# Mutating an antibody Fv against ribosomal protein bS16

The starting design was an antibody Fv modelled against small ribosomal subunit protein bS16 from a Planctomycetota bacterium. All structures and outcomes here are computed predictions, and none was checked by experiment.

Target: MAVRIRLTRYGKKNRSYSRVAVFDSRSRRDGRYLECLGGYDPLVKDPAKKLTVNVERLQHWVRHGARPTPNLEKILEHCGVSLQSPPPAKAAPVKPSAKK

Starting design: VH: QVQLQQPGAELVKPGASVKMSCKASGYTFIYYDITWVKQRPGQGLEWIGDIWPLFGETNYNEKFKSKATLTVDTSSSTAYMQLRSLTSEDSAVYYCARDYTGPSSSDESENYWGQGTSVTVSS VL: DIVLTQSPVSLAVSLGQRATISCRASESVTKGRYIFVYWYQQKPGQAPKLLIYRASNLASGIPARFSGSGSRTDFTLTIHPVEADDVATYYCQQDTIHSVTFGGGTKLEIK

This is the structural model for those sequences.
């Protein structure tokens, strides 16, 4: 399933801010989103405060093949949000196939 | 566990205002809209409006735009509704409810309402 | 605003029989492939309880004897078989992004 993560103005259209949301790429662009991950306000100057996103849910969708739009990727980078989970700081050796 | 706690009752005088709370717990408050609903005794449900806590974005039923004001305090995970210029028509139970995050999320099959605040406007 | 008209206003149904409640919208409530119609049950002194989301999907913890159907403007809640615990008022709701409305309600009683 092709899934995009993008900005959308869900609800009233006269606001500066947007929802950060997941869409099925086969849906119409003005279709309803699959999940809302947070919000973005371009008028806020502090990069740490422009974007509020559920990072765990964002990274979950990205791991499962979702792609942010190029514009959203630039915003995520500017605001310091990683698309990938960091590796565990102290990963212990694990038996191969412990659960297989 | 998701909970929305509302005060049980408010007794107020005509012409006054009342501000009631809806305290959310058990989930991340800023990701879910809060919807407010009115029900007069023996009557149906009326949508008052909703608020998205992250930015305080509100949508109102036109009937209630001059009556109700919705706000949030994200630091306390609490939504508020203020009713002004109270009349006997405002005597009702007022519910808050958590909306869902989206049609493909697991939360749409679940629905969480407060138990309601009974407002009585005494003559 | 989209007006939802429920019928009947009240009905009495024998235990074990079928109850059918209608909700008609003044304009289409279908947006793309999604239908934004919801059904709630309300017992006296209690908050409404979600039964059906998106016209036909059973909410978490709701028995399969509840079902919903319909499209565009005509929607139906069906309860089969009716049990004593089903005595309540039932409401349809639409939520098409820019407005939310409820039907006038239908009281179900046991005959």
């Amino acid at each position: 399933m092709a899934v995009r993560i993008r900005l959308t103005r869900y609800g009233k259209k006269n606001r500066s801010y947007s929802r950060v949301a997941v869409f099925d790429s086969r849906s119409r662009r003005d279709g309803r989103y699959l999940e809302c991950l947070g919000g973005y306000d371009p008028l806020v100057k502090d990069p740490a405060k422009k974007l509020t996103v559920n990072v765990e849910r964002l990274q979950h969708w990205v791991r499962h093949g979702a792609r942010p739009t190029p514009n959203l990727e630039k915003i995520l980078e500017h605001c310091g949000v990683s698309l990938q989970s960091p590796p565990p700081a102290k990963a212990a050796p694990v038996k191969p196939s412990a659960k297989k | 566990q998701v909970q929305l706690q509302q005060p049980g009752a408010e007794l107020v005088k005509p012409g006054a205002s009342v501000k009631m709370s809806c305290k959310a717990s058990g989930y991340t408050f800023i990701y879910y809209d809060i919807t407010w609903v009115k029900q007069r005794p023996g009557q149906g449900l009326e949508w008052i409006g909703d608020i998205w806590p992250l930015f305080g974005e509100t949508n109102y039923n036109e009937k209630f735009k001059s009556k109700a004001t919705l706000t949030v305090d994200t630091s306390s995970s609490t939504a508020y509704m203020q009713l002004r210029s109270l009349t006997s028509e405002d005597s009702a139970v007022y519910y808050c409810a958590r909306d869902y995050t989206g049609p493909s999320s697991s939360d749409e099959s679940e629905n969480y309402w407060g138990q309601g605040t009974s407002v009585t406007v005494s003559s | 605003d989209i007006v939802l008209t429920q019928s009947p206003v009240s009905l009495a149904v024998s235990l074990g029989q079928r109850a059918t409640i209608s909700c008609r919208a003044s304009e289409s409530v279908t947006k793309g492939r999604y239908i934004f119609v919801y059904w709630y049950q309300q017992k006296p002194g209690q908050a409404p309880k979600l039964l059906i989301y998106r016209a036909s999907n059973l909410a978490s913890g709701i028995p399969a004897r509840f079902s919903g159907s319909g499209s565009r403007t005509d929607f139906t809640l069906t309860i089969h078989p009716v049990e004593a615990d089903d005595v309540a008022t039932y409401y349809c709701q639409q939520d098409t992004i820019h407005s939310v409305t409820f039907g006038g309600g239908t009281k179900l009683e046991i005959k």

The prefixes H: and L: mark the binder's heavy and light chains, each numbered sequentially, and residues without a prefix belong to the target.

The heavy chain lay across the target's strands. H:Tyr31 sat against Gly38, Val53 and Asn54, while H:Trp52, H:Leu54 and H:Phe55 gathered around Gly39. H:Asp33 formed a salt bridge with Arg19. On the light chain, L:Arg33 paired with Asp24, L:Phe36 rested on Arg32, and L:Ile97 touched Tyr10.

Variant 1. Flag on H:Tyr31Asn + H:Trp52Thr: possible affinity loss in the prediction. The tyrosine had hydrogen-bonded to the backbone of Val53 and Asn54 as well as packing there, and the tryptophan had covered Arg19, Cys36, Gly38 and Gly39. The variant could not be placed reliably. Glycines leave backbone exposed for flat rings to lie on, and small polar side chains probably covered it poorly.

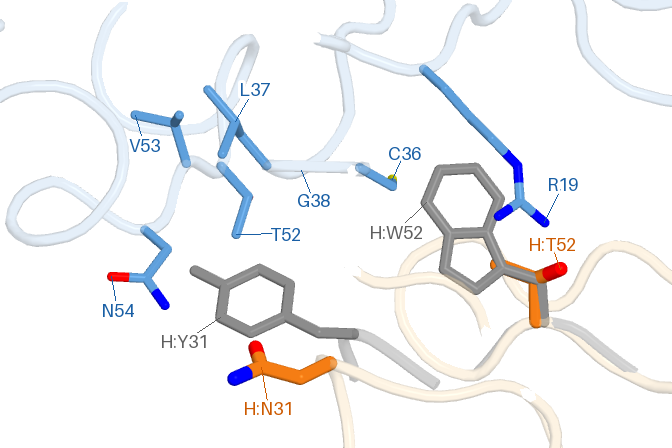
H:Tyr31Asn + H:Trp52Thr laid onto the earlier pose near Arg19, Gly38 and Val53, with old side chains gray, new ones orange and target residues blue. Each close-up shows one of several predicted models, with close polar atoms joined by dashes; the description keeps to bonds found in a majority of the models.

Variant 2. H:Glu57Lys weakened predicted binding. The glutamate in CDR-H2 had rested against Tyr17, and the lysine variant found no dependable pose. Reversing the charge plausibly brought repulsion from this basic part of the target, which includes Lys12, Arg15 and Arg19.

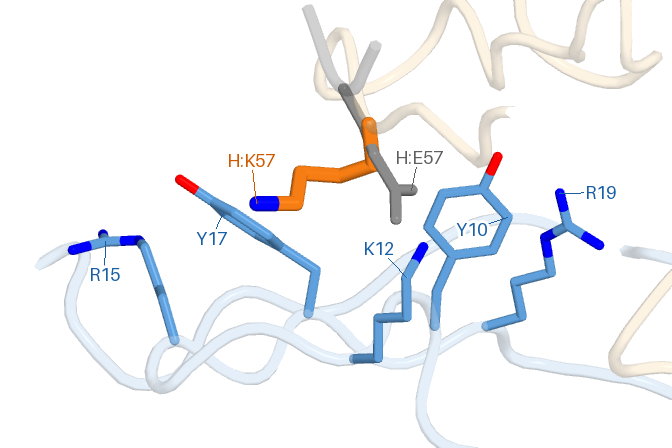
H:Glu57Lys with target Lys12, Arg15, Tyr17 and Arg19.

Variant 3. The binder was modified through H:Tyr31Ile + H:Ser104Pro, and its computed affinity fell. H:Ser104 had made no lasting contact, and the new complex was too uncertain to interpret. Branched isoleucine may have fitted poorly where the ring lay over Gly38, or proline may have constrained CDR-H3 unfavorably.

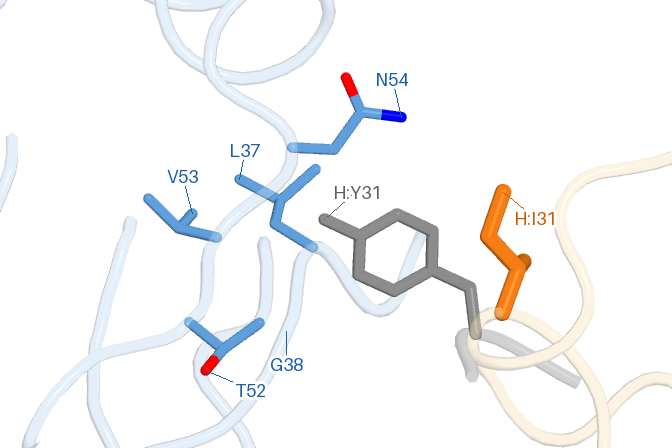
H:Tyr31Ile laid onto the earlier pose beside Gly38, Val53 and Asn54.

Variant 4. Once H:Trp52Asn + H:Ser104Leu was introduced, the Fv became a weaker binder in the model. No clear placement emerged. As in variant 1, the broad indole between Arg19 and Gly39 had given way to a small polar group. That was the likelier cause, though the leucine was not tested separately.

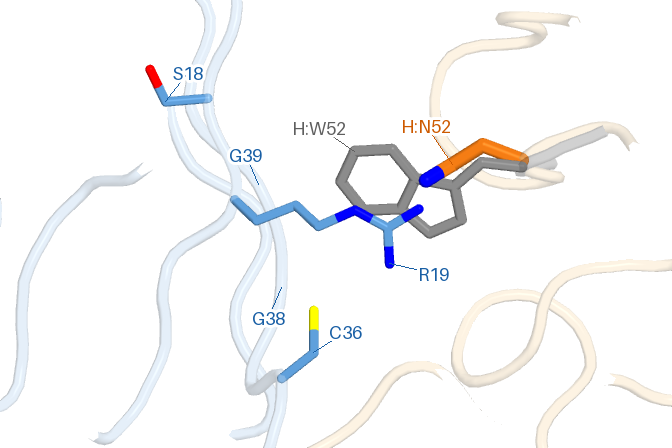
H:Trp52Asn laid onto the earlier pose near Arg19, Cys36, Gly38 and Gly39.

Variant 5. Flag on H:Phe55Ala + L:Phe36Asn: possible loss of modelled affinity. H:Phe55 had lain against Tyr17, Gly39 and Asp41, and L:Phe36 against Arg32. The variant's position was unresolved. Rings pack well on both tyrosine and arginine, so either removal could have been costly.

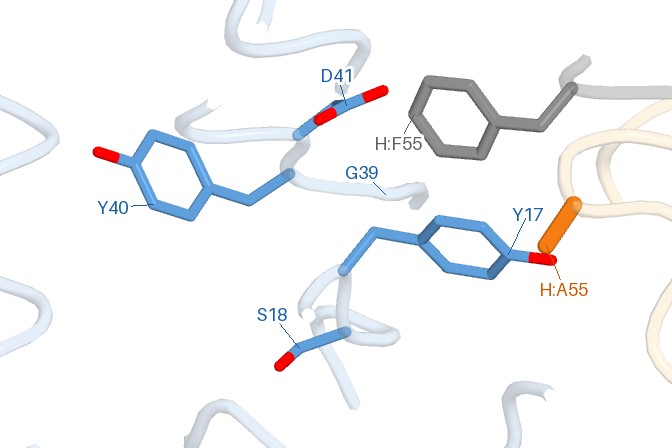
H:Phe55Ala with target Tyr17, Gly39 and Asp41.

Variant 6. H:Ser105Tyr + H:Ser106Asp improved predicted binding. Neither CDR-H3 serine had held a steady contact. The new tyrosine packed against His64, while the aspartate only grazed the helical residue His60. Reaching this additional surface probably helped, although the two contributions were not separated. Both mutations were carried forward in the best design so far.

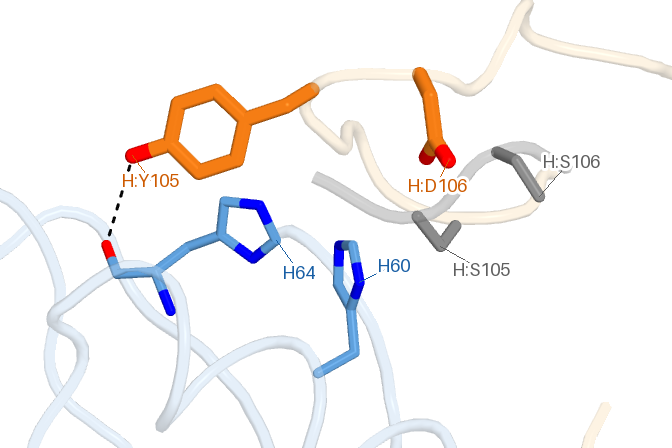
H:Ser105Tyr + H:Ser106Asp near His60 and His64, with the old binder laid onto the new pose.

Variant 7. With H:Tyr31Lys + H:Pro103Gln, the binder's computed affinity fell sharply. In the best design so far, H:Tyr31 still occupied its site by Val53, and H:Pro103 now lay against Trp61. The variant had no trustworthy pose. A flexible, charged lysine was presumably a poor substitute for the ring, and glutamine gave up proline's rigidity and compact nonpolar face.

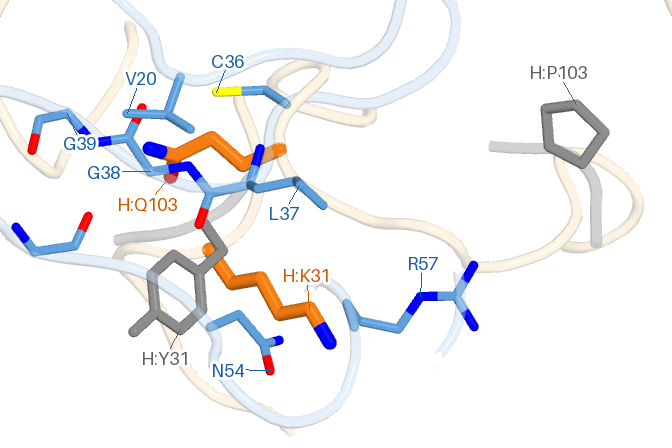
H:Tyr31Lys + H:Pro103Gln laid onto the earlier pose near Gly38, Asn54 and Arg57.

Variant 8. Once H:Tyr31Phe + L:Tyr34Asn was introduced, the Fv was predicted to be a much weaker binder. The first mutation kept the ring and removed the hydroxyl that bonded to the target backbone. The second removed a CDR-L1 ring that had packed on Asp24 and Leu34. With no reliable pose, this variant alone could not show which loss mattered.

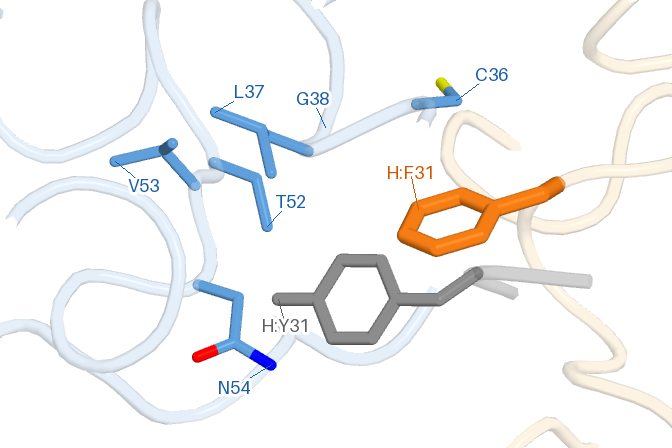
H:Tyr31Phe with target Leu37, Gly38, Val53 and Asn54.

Variant 9. Flag on H:Phe55Ile + L:Arg33Ile: possible large drop in predicted affinity. L:Arg33 had packed on Asp24 and Arg26 and hydrogen-bonded to Asp24 through its own backbone. The variant did not settle convincingly on the target. Any relief of repulsion from Arg26 was apparently outweighed by losing the long basic side chain beside Asp24, the ring against Tyr17, or both.

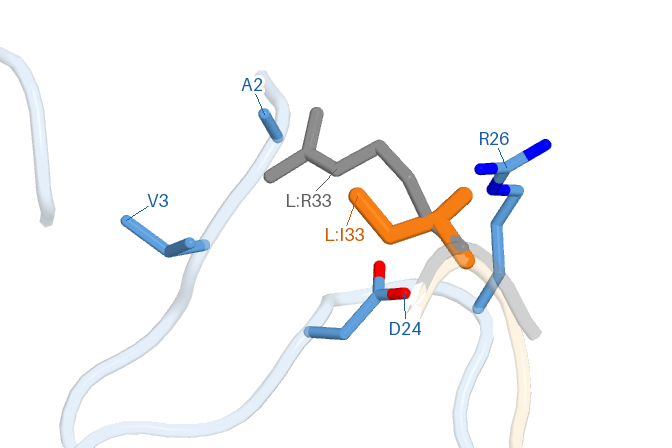
L:Arg33Ile laid onto the earlier pose near Ala2, Asp24 and Arg26.

Variant 10. H:Tyr31Leu + L:His98Tyr greatly weakened modelled binding. L:His98 in CDR-L3 had no persistent contact in the best design so far, and the variant's placement was doubtful. Leucine kept position 31 nonpolar but lacked a flat face to lay over Gly38. That may explain the loss, although the new light-chain tyrosine could also have interfered.

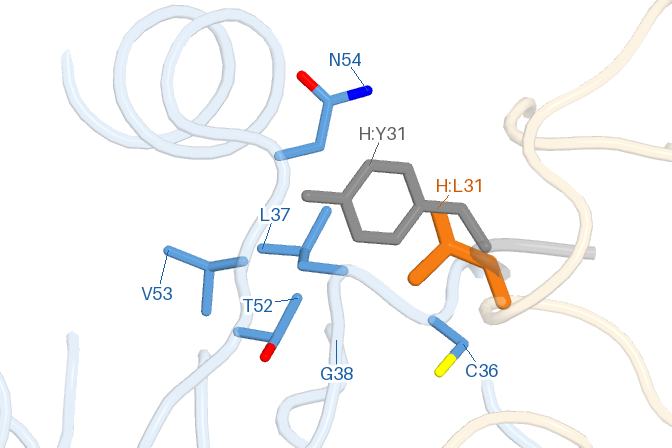
H:Tyr31Leu with target Gly38, Val53 and Asn54.

Variant 11. The binder was modified through H:Phe55Tyr + H:Ser104Gly, and its predicted affinity rose. The tyrosine kept the phenylalanine's contacts with Tyr17, Gly39 and Asp41, and position 104 still made no steady contact. The contacts therefore did not explain the gain, which might have come from the added hydroxyl or a freer CDR-H3 backbone. This variant became the best design so far.

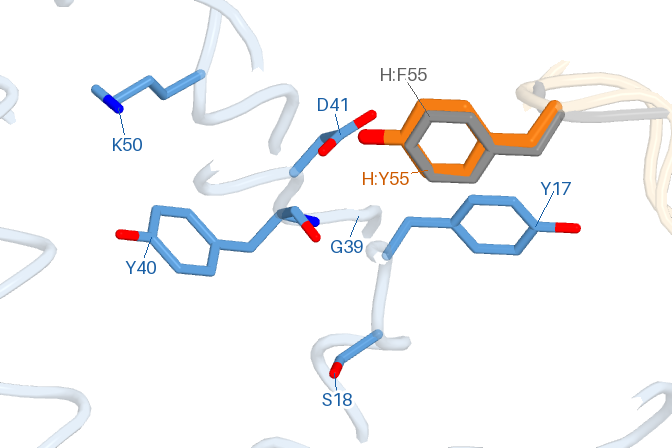
H:Phe55Tyr with target Tyr17, Gly39, Tyr40 and Asp41.

Variant 12. Once H:Asp33Ser + H:Tyr55Ile was introduced, the Fv became a far weaker binder by prediction. Serine could not preserve the salt bridge with Arg19, and isoleucine again replaced the ring beside Tyr17 and Gly39. No credible pose remained. The result fitted a preference for an aromatic residue at position 55, but the lost charge could equally have been responsible.

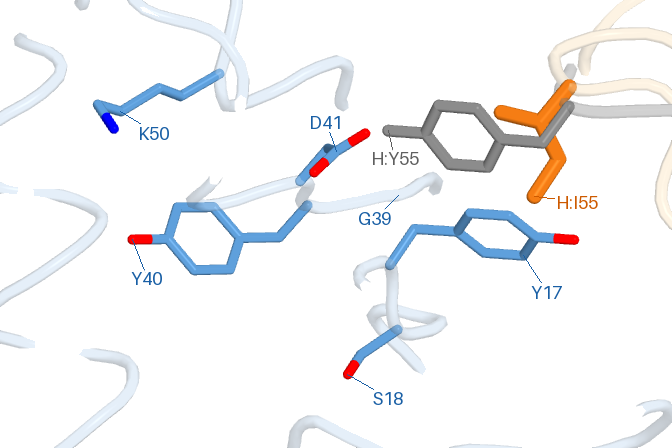
H:Tyr55Ile laid onto the earlier pose near Tyr17, Gly39 and Asp41.

Variant 13. Flag on H:Tyr105Leu + L:Ile97Phe: possibly no real change in predicted affinity. H:Tyr105 had packed on Trp61 and His64, whereas the leucine met Arg57. L:Phe97 retained the isoleucine's contact with Tyr10 and also reached Arg19 and Arg32. A gain and a loss may have cancelled, or both sites may simply have been tolerant. Neither mutation was kept.

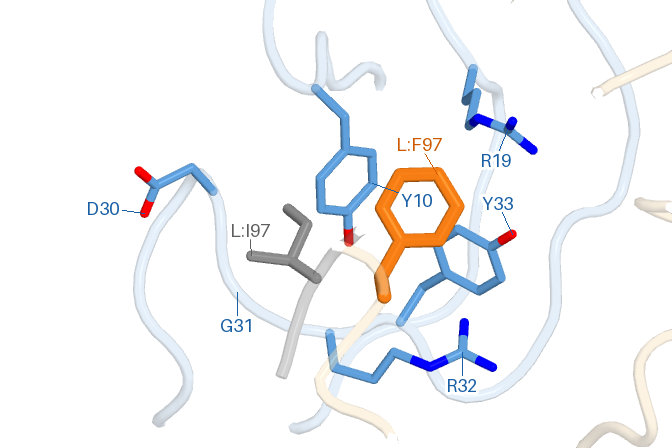
L:Ile97Phe with target Tyr10, Arg19 and Arg32.

Variant 14. H:Tyr31Asn + L:Tyr34Asn severely weakened computed binding. H:Tyr31 had been touching Leu37 in addition to Gly38, Val53 and Asn54, and L:Tyr34 had covered Asp24 and Leu34. The resulting pose was indeterminate. Asparagine can form hydrogen bonds, but it probably supplied too little surface to replace a ring at one or both sites.

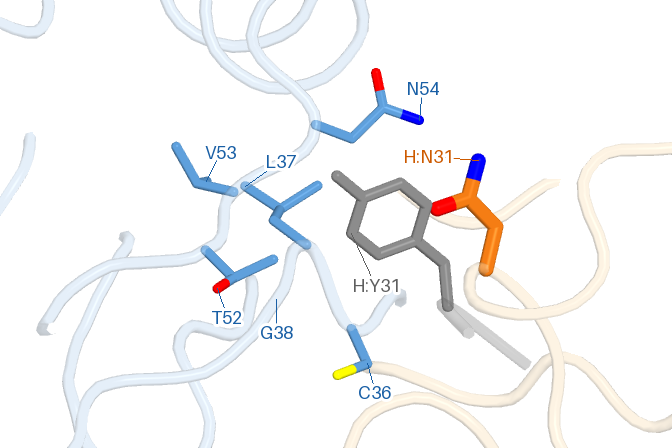
H:Tyr31Asn laid onto the earlier pose beside Leu37, Gly38, Val53 and Asn54.

Variant 15. The binder was modified through H:Tyr31Phe alone, and its predicted affinity rose. The hydrogen bonds to the Val53 and Asn54 backbone disappeared, but the ring kept its packing and added Thr52. The pose shifted, bringing H:Thr101 against Glu35 and L:Arg54 against Leu34. The site therefore seemed to need the ring and not the hydroxyl. This also pointed to L:Tyr34Asn as the problem in variant 8, although the backgrounds differed. The mutation was kept.

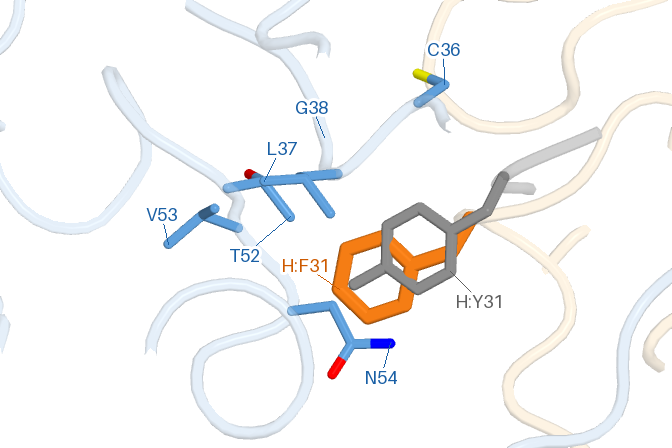
H:Tyr31Phe with target Leu37, Gly38, Thr52, Val53 and Asn54.

Variant 15 was the best design overall, carrying H:Tyr31Phe + H:Phe55Tyr + H:Ser104Gly + H:Ser105Tyr + H:Ser106Asp. It was predicted to bind far better than the starting design, with moderate confidence in the interface.

Final design: VH: QVQLQQPGAELVKPGASVKMSCKASGYTFIFYDITWVKQRPGQGLEWIGDIWPLYGETNYNEKFKSKATLTVDTSSSTAYMQLRSLTSEDSAVYYCARDYTGPGYDDESENYWGQGTSVTVSS VL: DIVLTQSPVSLAVSLGQRATISCRASESVTKGRYIFVYWYQQKPGQAPKLLIYRASNLASGIPARFSGSGSRTDFTLTIHPVEADDVATYYCQQDTIHSVTFGGGTKLEIK

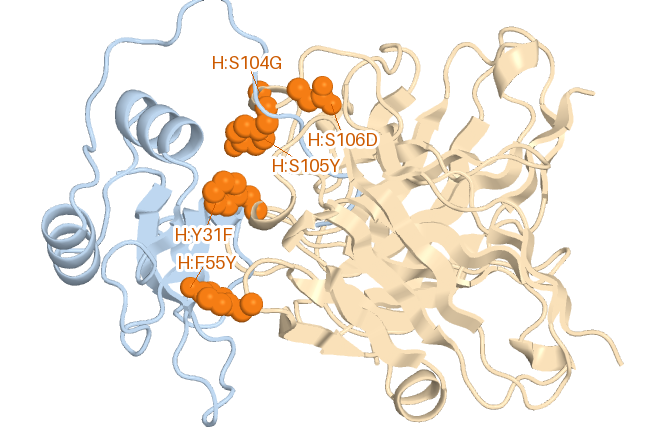
The whole final complex, with the target pale blue, the binder pale orange and side chains that differ from the start shown as orange spheres.

In this model, H:Tyr55 hydrogen-bonded to the Tyr40 backbone, H:Glu57 formed a salt bridge with Arg15, and H:Tyr105 packed on Arg57 and Trp61. Several binder residues also met the target's tail between Val94 and Lys100. Such lysine-rich ends are often flexible, so those contacts deserved caution.

Against this target, the predictions favored aromatic rings over the strand containing Gly38 and Gly39: phenylalanine at H:31, tryptophan at H:52 and tyrosine at H:55. They also supported keeping the acids H:Asp33 and H:Glu57 opposite Arg19 and Arg15, L:Arg33 beside Asp24, and the rings L:Tyr34 and L:Phe36 near Leu34 and Arg32. A bulky residue at H:105 reached the helix, with tyrosine retained and leucine tolerated alongside L:Phe97. Only the preferences for phenylalanine over tyrosine at H:31 and glutamate over lysine at H:57 were isolated, and the rest were inferred from paired mutations. The changes to avoid, according to the predictions, were small, aliphatic or charged replacements for the central rings and a positive charge at H:57.